# Recognition of an ABM Domain-Containing Protein by a Minibinder

The target is an ABM domain-containing protein from a Gammaproteobacteria bacterium.

Target sequence: MKKFICMFTLVFACQAKADDLIESLEPVAAAPQVIVVYRNQCPDNQENAIGMVKELIEYEKASSPIAYSSVPGIWDDGTIGAIDLHQSLEMMERAFEWQQKDESWTAQYNAIVSACGGNEFEPSYMVAK

Starting binder: SEDTEEAKAERMEAIEEFLEKLKETLEEIKEVRGDDPEKLYKALKNYMKRMVSVLKFRAGLNEEEEEYLEKKAEEILEEVLQ

Folding the sequences together gives this model.
């Protein structure tokens, strides 16, 4: 009669993993999400510029009407950048539209580019499958 | 394998639809950003470049199609800035 209670038992079993401090990492993305990789060599000013990138990301978290996540970082060749995760290509495009319409976002972005000697960020896109 | 005429037509249709939407959105950005010409140019150019890059990625354009796209996108940018 209560076969559907076994499904709640499976949920309970997942909760029991709290005793295991070493867990499998989740995949970074799932279909149809989009990963965007940004790179900027930012000669001679990487430390300052990455701080500004962190501030822009905090602004995006507080202000964007479009949900996406971003992590700032330094690449293996010393360039600065970020990795963004968007829910889909459409949602990414909506986020880009918001970014360019927002005066604070563009002012902060332009300040980062200026701090990097006018060097722009280069994007690379990956659609999760 | 060979690129079909149907596939080429579909990519060209995607380019034309993109260009139409690009122009509309550049005009919307212009309306929101006000009238500082240097800041406006930078914002519109940046948006155009990012969206062109996305279309190249999405549609898998050949070299001729990419050149056409870039030329038309620049023409639209100039038109919006007039």
């Amino acid at each position: 009669m209560k076969k559907f209670i076994c499904m709640f038992t499976l949920v309970f079993a997942c909760q029991a993993k709290a005793d295991d401090l070493i867990e499998s990492l989740e995949p970074v993305a799932a279909a149809p999400q989009v990963i965007v990789v940004y790179r900027n060599q930012c000669p001679d000013n990487q430390e300052n510029a990455i701080g500004m990138v962190k501030e822009l990301i905090e602004y995006e978290k507080a202000s964007s009407p479009i949900a996406y996540s971003s992590v700032p970082g330094i690449w293996d060749d010393g360039t600065i950048g970020a990795i963004d995760l968007h829910q889909s290509l459409e949602m990414m495009e909506r986020a880009f539209e918001w970014q360019q319409k927002d005066e604070s976002w563009t002012a902060q972005y332009n300040a980062i580019v200026s701090a990097c000697g006018g060097n722009e960020f280069e994007p690379s896109y990956m659609v999760a499958k | 394998s060979e690129d079909t005429e149907e596939a080429k037509a579909e990519r060209m249709e995607a380019i034309e639809e993109f260009l139409e939407k690009l122009k509309e959105t550049l005009e919307e950005i212009k309306e929101v950003r006000g009238d500082d010409p240097e800041k406006l140019y930078k914002a519109l150019k940046n948006y155009m470049k990012r969206m062109v890059s996305v279309l190249k990625f999405r549609a898998g354009l050949n070299e001729e199609e990419e050149e056409y796209l870039e030329k038309k996108a620049e023409e639209i940018l100039e038109e919006v800035l007039q």

All structures and outcomes here are computed predictions, untested by experiment.

## 1. R33H/M51I

R33, on the binder's first helix, packs against and hydrogen-bonds to target T106; M51, on its second, rests against target E93. When R33H/M51I is introduced, predicted binding is essentially unchanged, and the starting design remains the current lead. H33 stays against T106 but bonds to the backbone of target Q100, while I51 still meets E93. One hydrogen bond apparently substitutes for another.

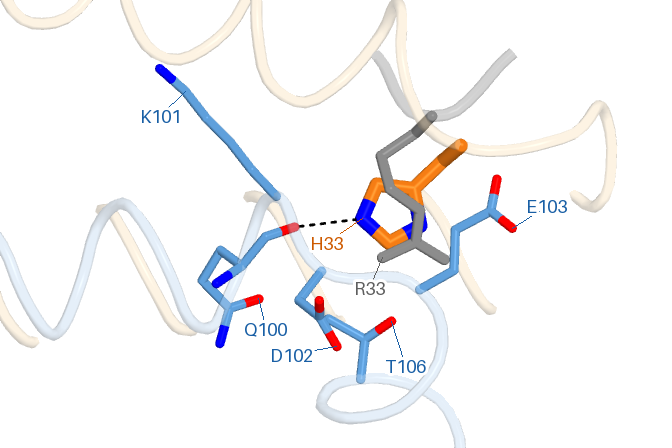
R33H near target Q100, E103 and T106, with the old side chain gray, the new one orange and target residues blue. The close-ups each come from a single predicted structure, whose polar contacts are dashed; a bond that most other predictions lack is treated as absent in the text.

## 2. E28D/V32M/R50F

On helix 1, E28 forms a salt bridge with target K101, which V32 also touches. On helix 2, R50 lies against target F96 and bonds to Q99. With these mutations, the modelled complex is about as tight, so the lead stands. The binder shifts: F50 settles among target M92, F96 and Y125, and M32 reaches E103, T106 and N110. These gains may offset the lost salt bridge.

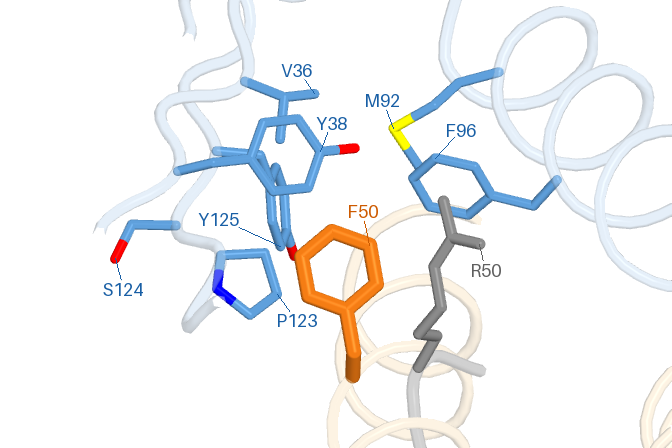
R50F amid target M92, F96, P123 and Y125.

## 3. E28K/R50Y/R58N

This candidate replaces R50 and both salt-bridging residues: E28, paired with target K101, and R58 of helix 2, paired with target E93. Think of it as a large predicted downgrade, which is not kept. No reliable binding pose emerges. Removing both ion pairs while placing a positive charge beside K101 is a plausible cause.

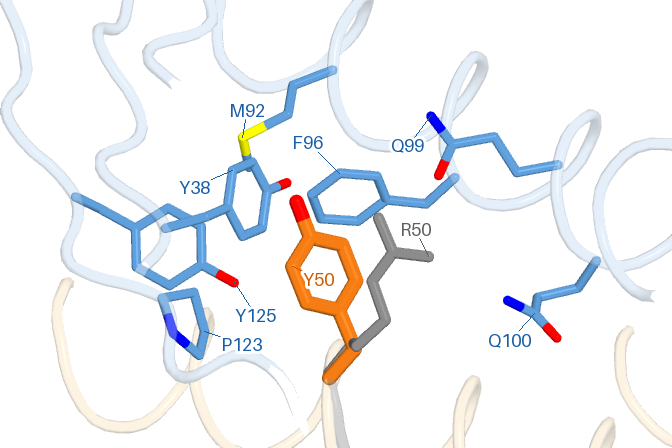
R50Y near target F96, Q99 and Y125, overlaid on the lead's pose.

## 4. R50Q/S53Q/F57L

Along helix 2, R50 meets target F96 and Q99, S53 grazes Y125, and F57 covers Y125 and V127. The variant is predicted to associate more readily and becomes the current lead. Q50 retains F96, Q53 packs against Y125, and L57 adds target L89 to its partners. Fuller coverage of this hydrophobic patch probably helps, though no single mutation can be credited.

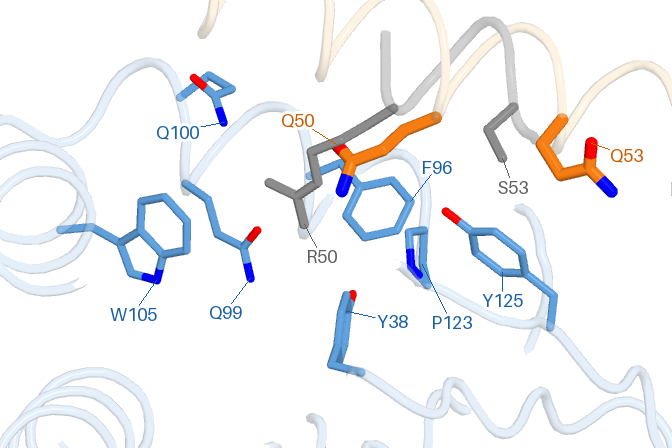
R50Q and S53Q beside target F96, Q100 and Y125.

## 5. K21E/E28R/D35E

Binder K21, on helix 1, has no steady partner, and loop residue D35 only brushes target N110. E28 pairs with target K101 near the acidic E97. When the mutations enter the current lead, predicted binding is greatly weakened, and they are dropped. No dependable pose is found. R28 might suit E97, but repulsion from K101 could outweigh that.

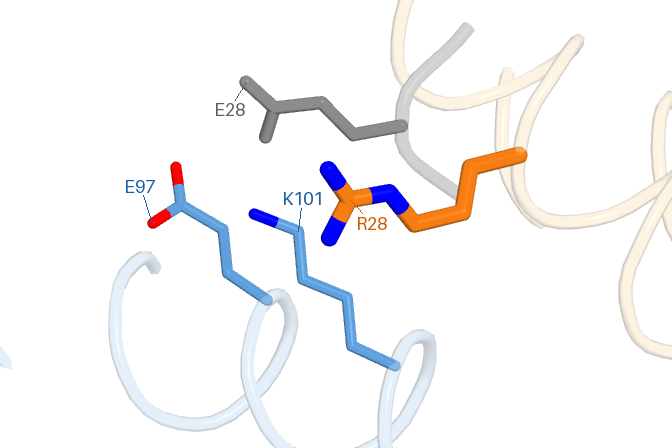
E28R with target E97 and K101.

## 6. T25N/E28D/L57I

T25, on helix 1, touches target E97, E28 pairs with K101, and L57 spans L89, Y125 and V127. With these mutations, the computed complex is much weaker, and the lead stays. N25 hydrogen-bonds to E97 and D28 keeps the salt bridge, but I57 loses V127. Isoleucine branches closer to the backbone than leucine and may fit this patch poorly.

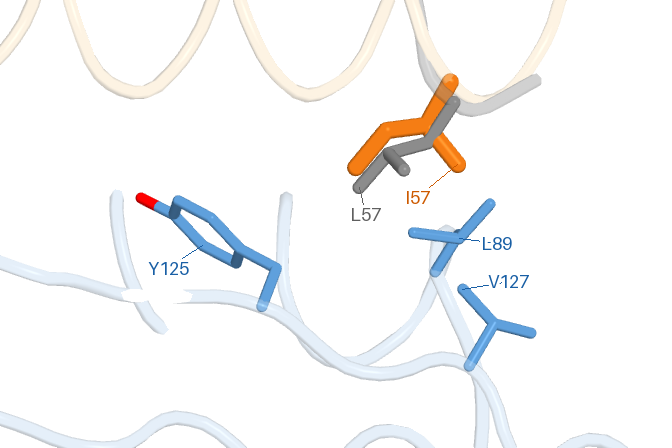
L57I against target L89, Y125 and V127.

## 7. K42S/V54L

On helix 2, K42 skims target G118 and E120, while V54 now rests on E93. Think of this pair as a large predicted downgrade, also set aside. Yet S42 bonds to E120, and L54 adds target M92, F96 and Y125. The contacts do not readily explain the result, although binder V32 leaves K101, hinting that the bulkier leucine disturbs the fit.

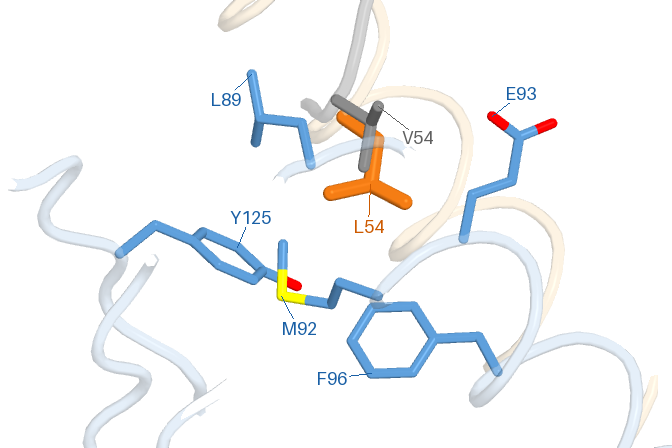
V54L among target M92, E93, F96 and Y125.

## 8. V32I/A43S

V32 lies against target K101, and A43, on helix 2, makes only glancing contact with Q100. The variant is expected to associate more readily and becomes the current lead. Both positions keep their partners, while binder M51 and V54 gain contact with target F96. The slightly larger side chains may seat helix 2 better.

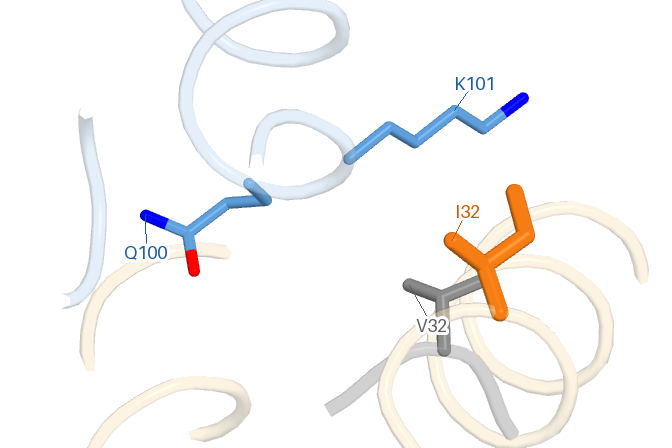
V32I beside target Q100 and K101.

## 9. E28L/K42R/M51D

E28 pairs with target K101, K42 skims E120, and M51 covers E93 and F96. When these mutations are introduced, predicted binding is weakened, so the lead is retained. R42 gains a salt bridge to E120 and contacts with target Y109, N110 and V113. However, L28 cannot form an ion pair, and D51 puts a negative charge against E93, probably costing more than R42 supplies.

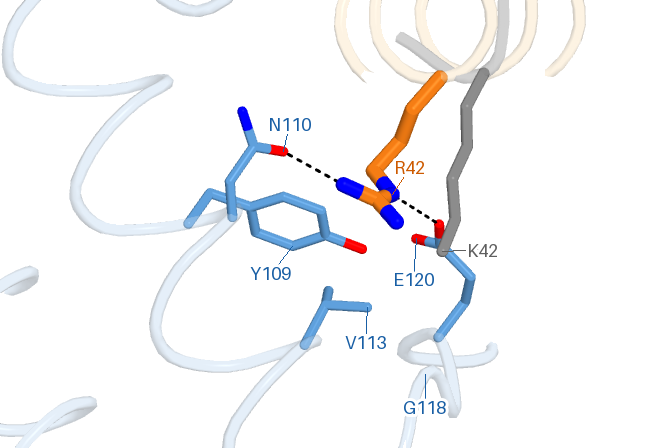
R42, from the K42R mutation, near target Y109, N110, V113 and E120.

## 10. Y47S/Q53M

Y47, on helix 2, stretches across target F96, E97 and Q100, while Q53 meets Y125. With this pair, the modelled complex is weaker, and neither mutation is kept. The binder shifts, and M53 finds a broad hydrophobic site including target V36, M92 and F96. S47 retains only Q100, suggesting that the lost aromatic surface is hard to replace.

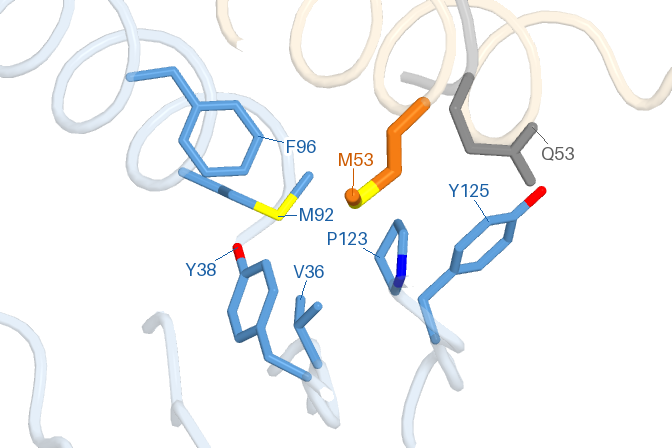
Q53M among target V36, M92, F96, P123 and Y125.

## 11. I32V/R33K/L57I

I32 touches target K101, R33 now bonds to Q100 while resting on T106, and L57 spans L89, Y125 and V127. Think of these conservative mutations as a large predicted downgrade; the lead stands. V32 keeps K101, K33 bonds to T106 instead of Q100, and binder M51 leaves F96. I57 again misses V127, strengthening the suspicion that side-chain shape matters here.

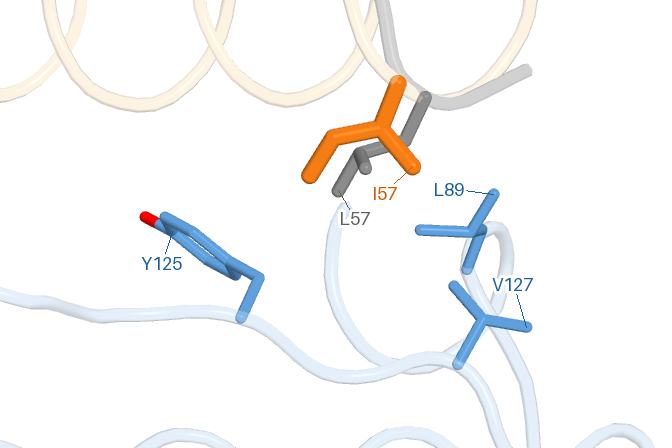
L57I beside target L89, Y125 and V127.

## 12. R33E/Q50R/L57I

R33 engages target Q100 and T106, Q50 lies on F96, and L57 reaches L89, Y125 and V127. The variant is predicted to associate less readily than the current lead and is discarded. R50 bonds to target Q99 and Q100, but E33 scarcely reaches its partners and I57 once more loses V127. The new hydrogen bonds seem insufficient compensation.

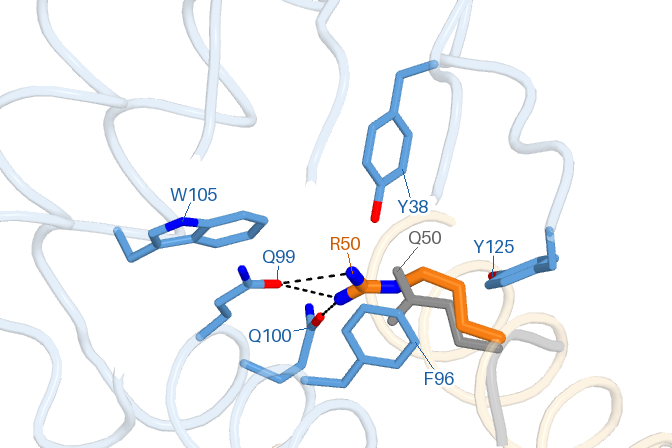
Q50R near target F96, Q99 and Q100.

## 13. E28D/Y47F/R58I

E28 and R58 pair with target K101 and E93, respectively, and Y47 covers F96, E97 and Q100. When the mutations are introduced, predicted binding falls sharply, and the lead is unchanged. No convincing pose results. D28 was tolerated in candidate 2, so suspicion falls mainly on losing the charge at 58 or the hydroxyl at 47.

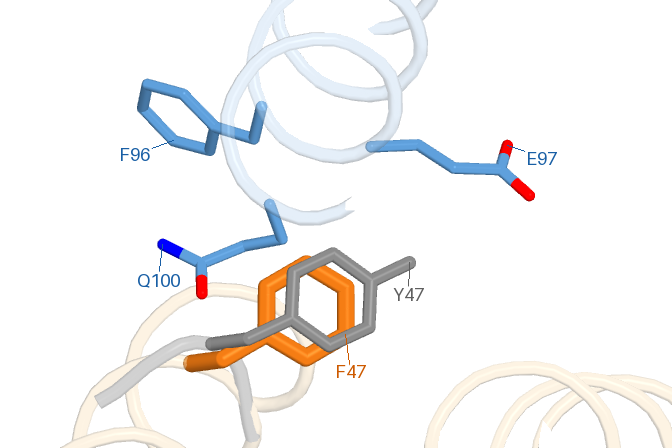
Y47F against target F96, E97 and Q100.

## 14. R33I/Q53E/R58Q

R33 bonds to target Q100, Q53 rests on Y125, and R58 pairs with E93. With these mutations, the computed complex is far weaker, and the candidate is dropped. Its placement is too uncertain to assign contacts. Removing two arginines and adding a glutamate probably suits this rather acidic target face poorly.

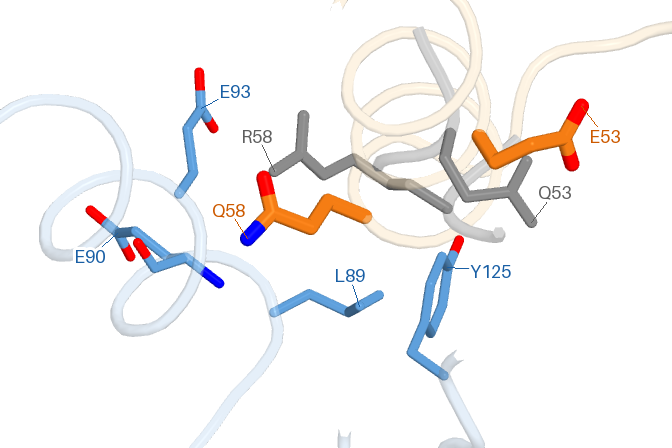
R58Q and Q53E near target L89, E90, E93 and Y125.

## 15. R33H/M48R

R33 engages target Q100 and T106, whereas M48, on helix 2, has no lasting target contact. Think of this pair as a predicted upgrade, which becomes the current lead. H33 bonds to the Q100 backbone and packs against E103 and T106. Binder K39 gains T106, and Q50 bonds to Q100. Since R33H came with no gain in candidate 1, the benefit may depend on its surroundings or on R48, which still makes no steady contact.

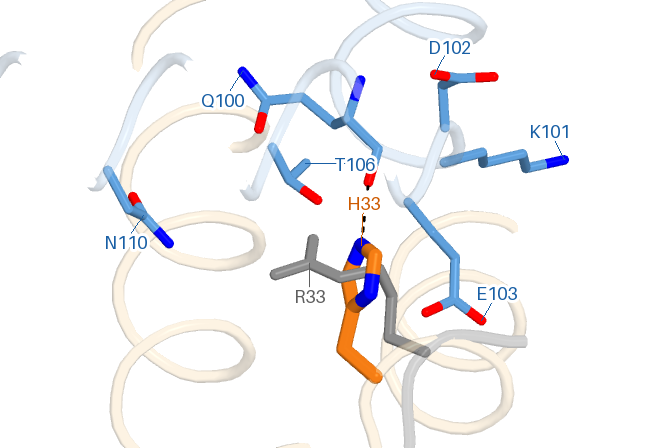
R33H among target Q100, E103 and T106.

## 16. L40A/K42N

On helix 2, L40 has no steady partner, and K42 just brushes target N110, V113 and E120. The variant is predicted to associate about as readily as the current lead, which is retained. A40 stays clear, N42 grazes N110, and binder K45 picks up a salt bridge to E120. Both mutated positions appear peripheral.

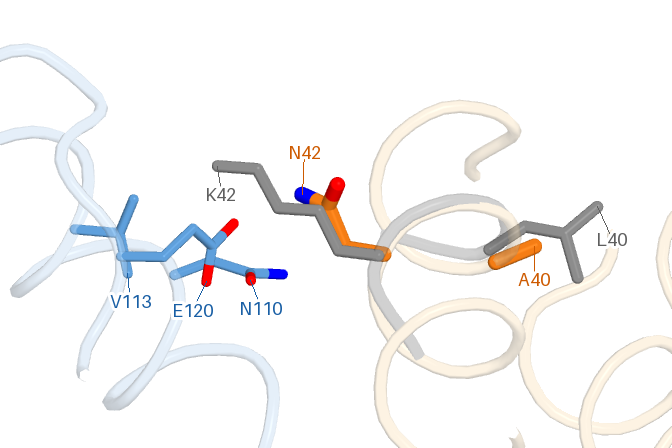
K42N and L40A with target N110, V113 and E120.

## 17. E28W/K39R/Y47I

E28 pairs with target K101, K39 of helix 2 pairs with E103, and Y47 covers F96, E97 and Q100. When these mutations are introduced, predicted binding is severely weakened, and they are not kept. The binder has no well-defined pose. Losing an ion pair and the flat tyrosine ring together is the likely reason.

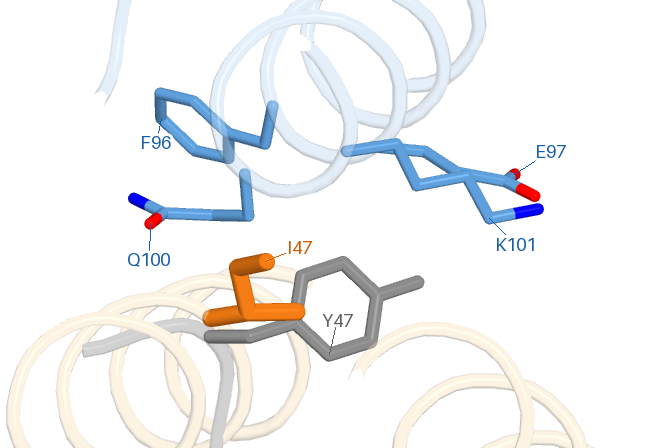
Y47I near target F96, E97 and Q100, overlaid on the lead's pose.

## 18. S43T/Y47F/M51Q

S43 grazes target Q100 and T106, Y47 spans F96, E97 and Q100, and M51 touches E93. With these mutations, the modelled complex is weaker, so the lead holds. T43 packs on Q100 and Q51 keeps E93, but F47 loses F96. Even a near match to tyrosine may sit differently, though the accompanying mutations could contribute.

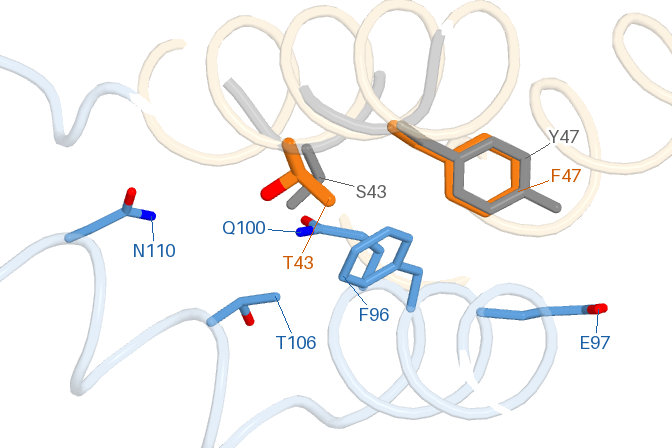
Y47F and S43T beside target F96, E97, Q100 and T106.

## What the target wants from a binder

The best design is candidate 15, which carries V32I/R33H/A43S/M48R/R50Q/S53Q/F57L. It has a confidently modelled interface and is predicted to bind far better than the starting design.

Final binder: SEDTEEAKAERMEAIEEFLEKLKETLEEIKEIHGDDPEKLYKSLKNYRKQMVQVLKLRAGLNEEEEEYLEKKAEEILEEVLQ

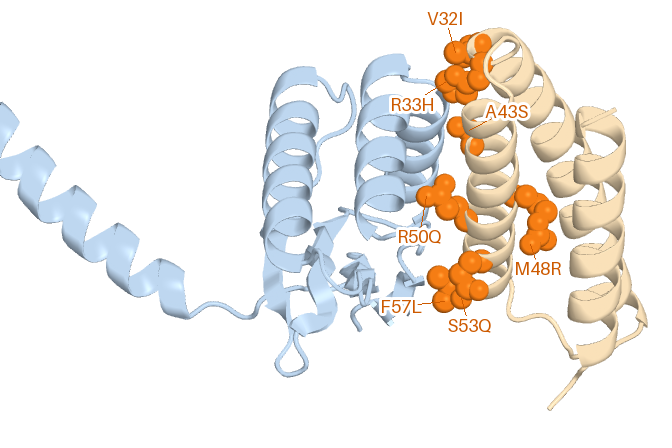
The final complex, with the target pale blue, the binder pale orange and side chains that differ from the start as orange spheres.

The predictions favor close packing by helix 2: tyrosine at binder position 47 across target F96, E97 and Q100, glutamine at 50 and valine at 54 against F96, glutamine at 53 on Y125, and leucine at 57 reaching L89, Y125 and V127. On helix 1, they favor aliphatic I29 and I32 along target K101, with H33 bonding to the Q100 backbone.

Around this core, they favor complementary charges: binder E28 with target K101, binder K39 with target E103, and binder R58 with target E93.

Changes to avoid include a positive charge at 28, an acid at 51, isoleucine at 57, and replacement of Y47 or R58. Every candidate with one of these is predicted to bind less well, although each carries other mutations too. Extra contacts alone, as with R42, M53 or L54, do not ensure a better prediction.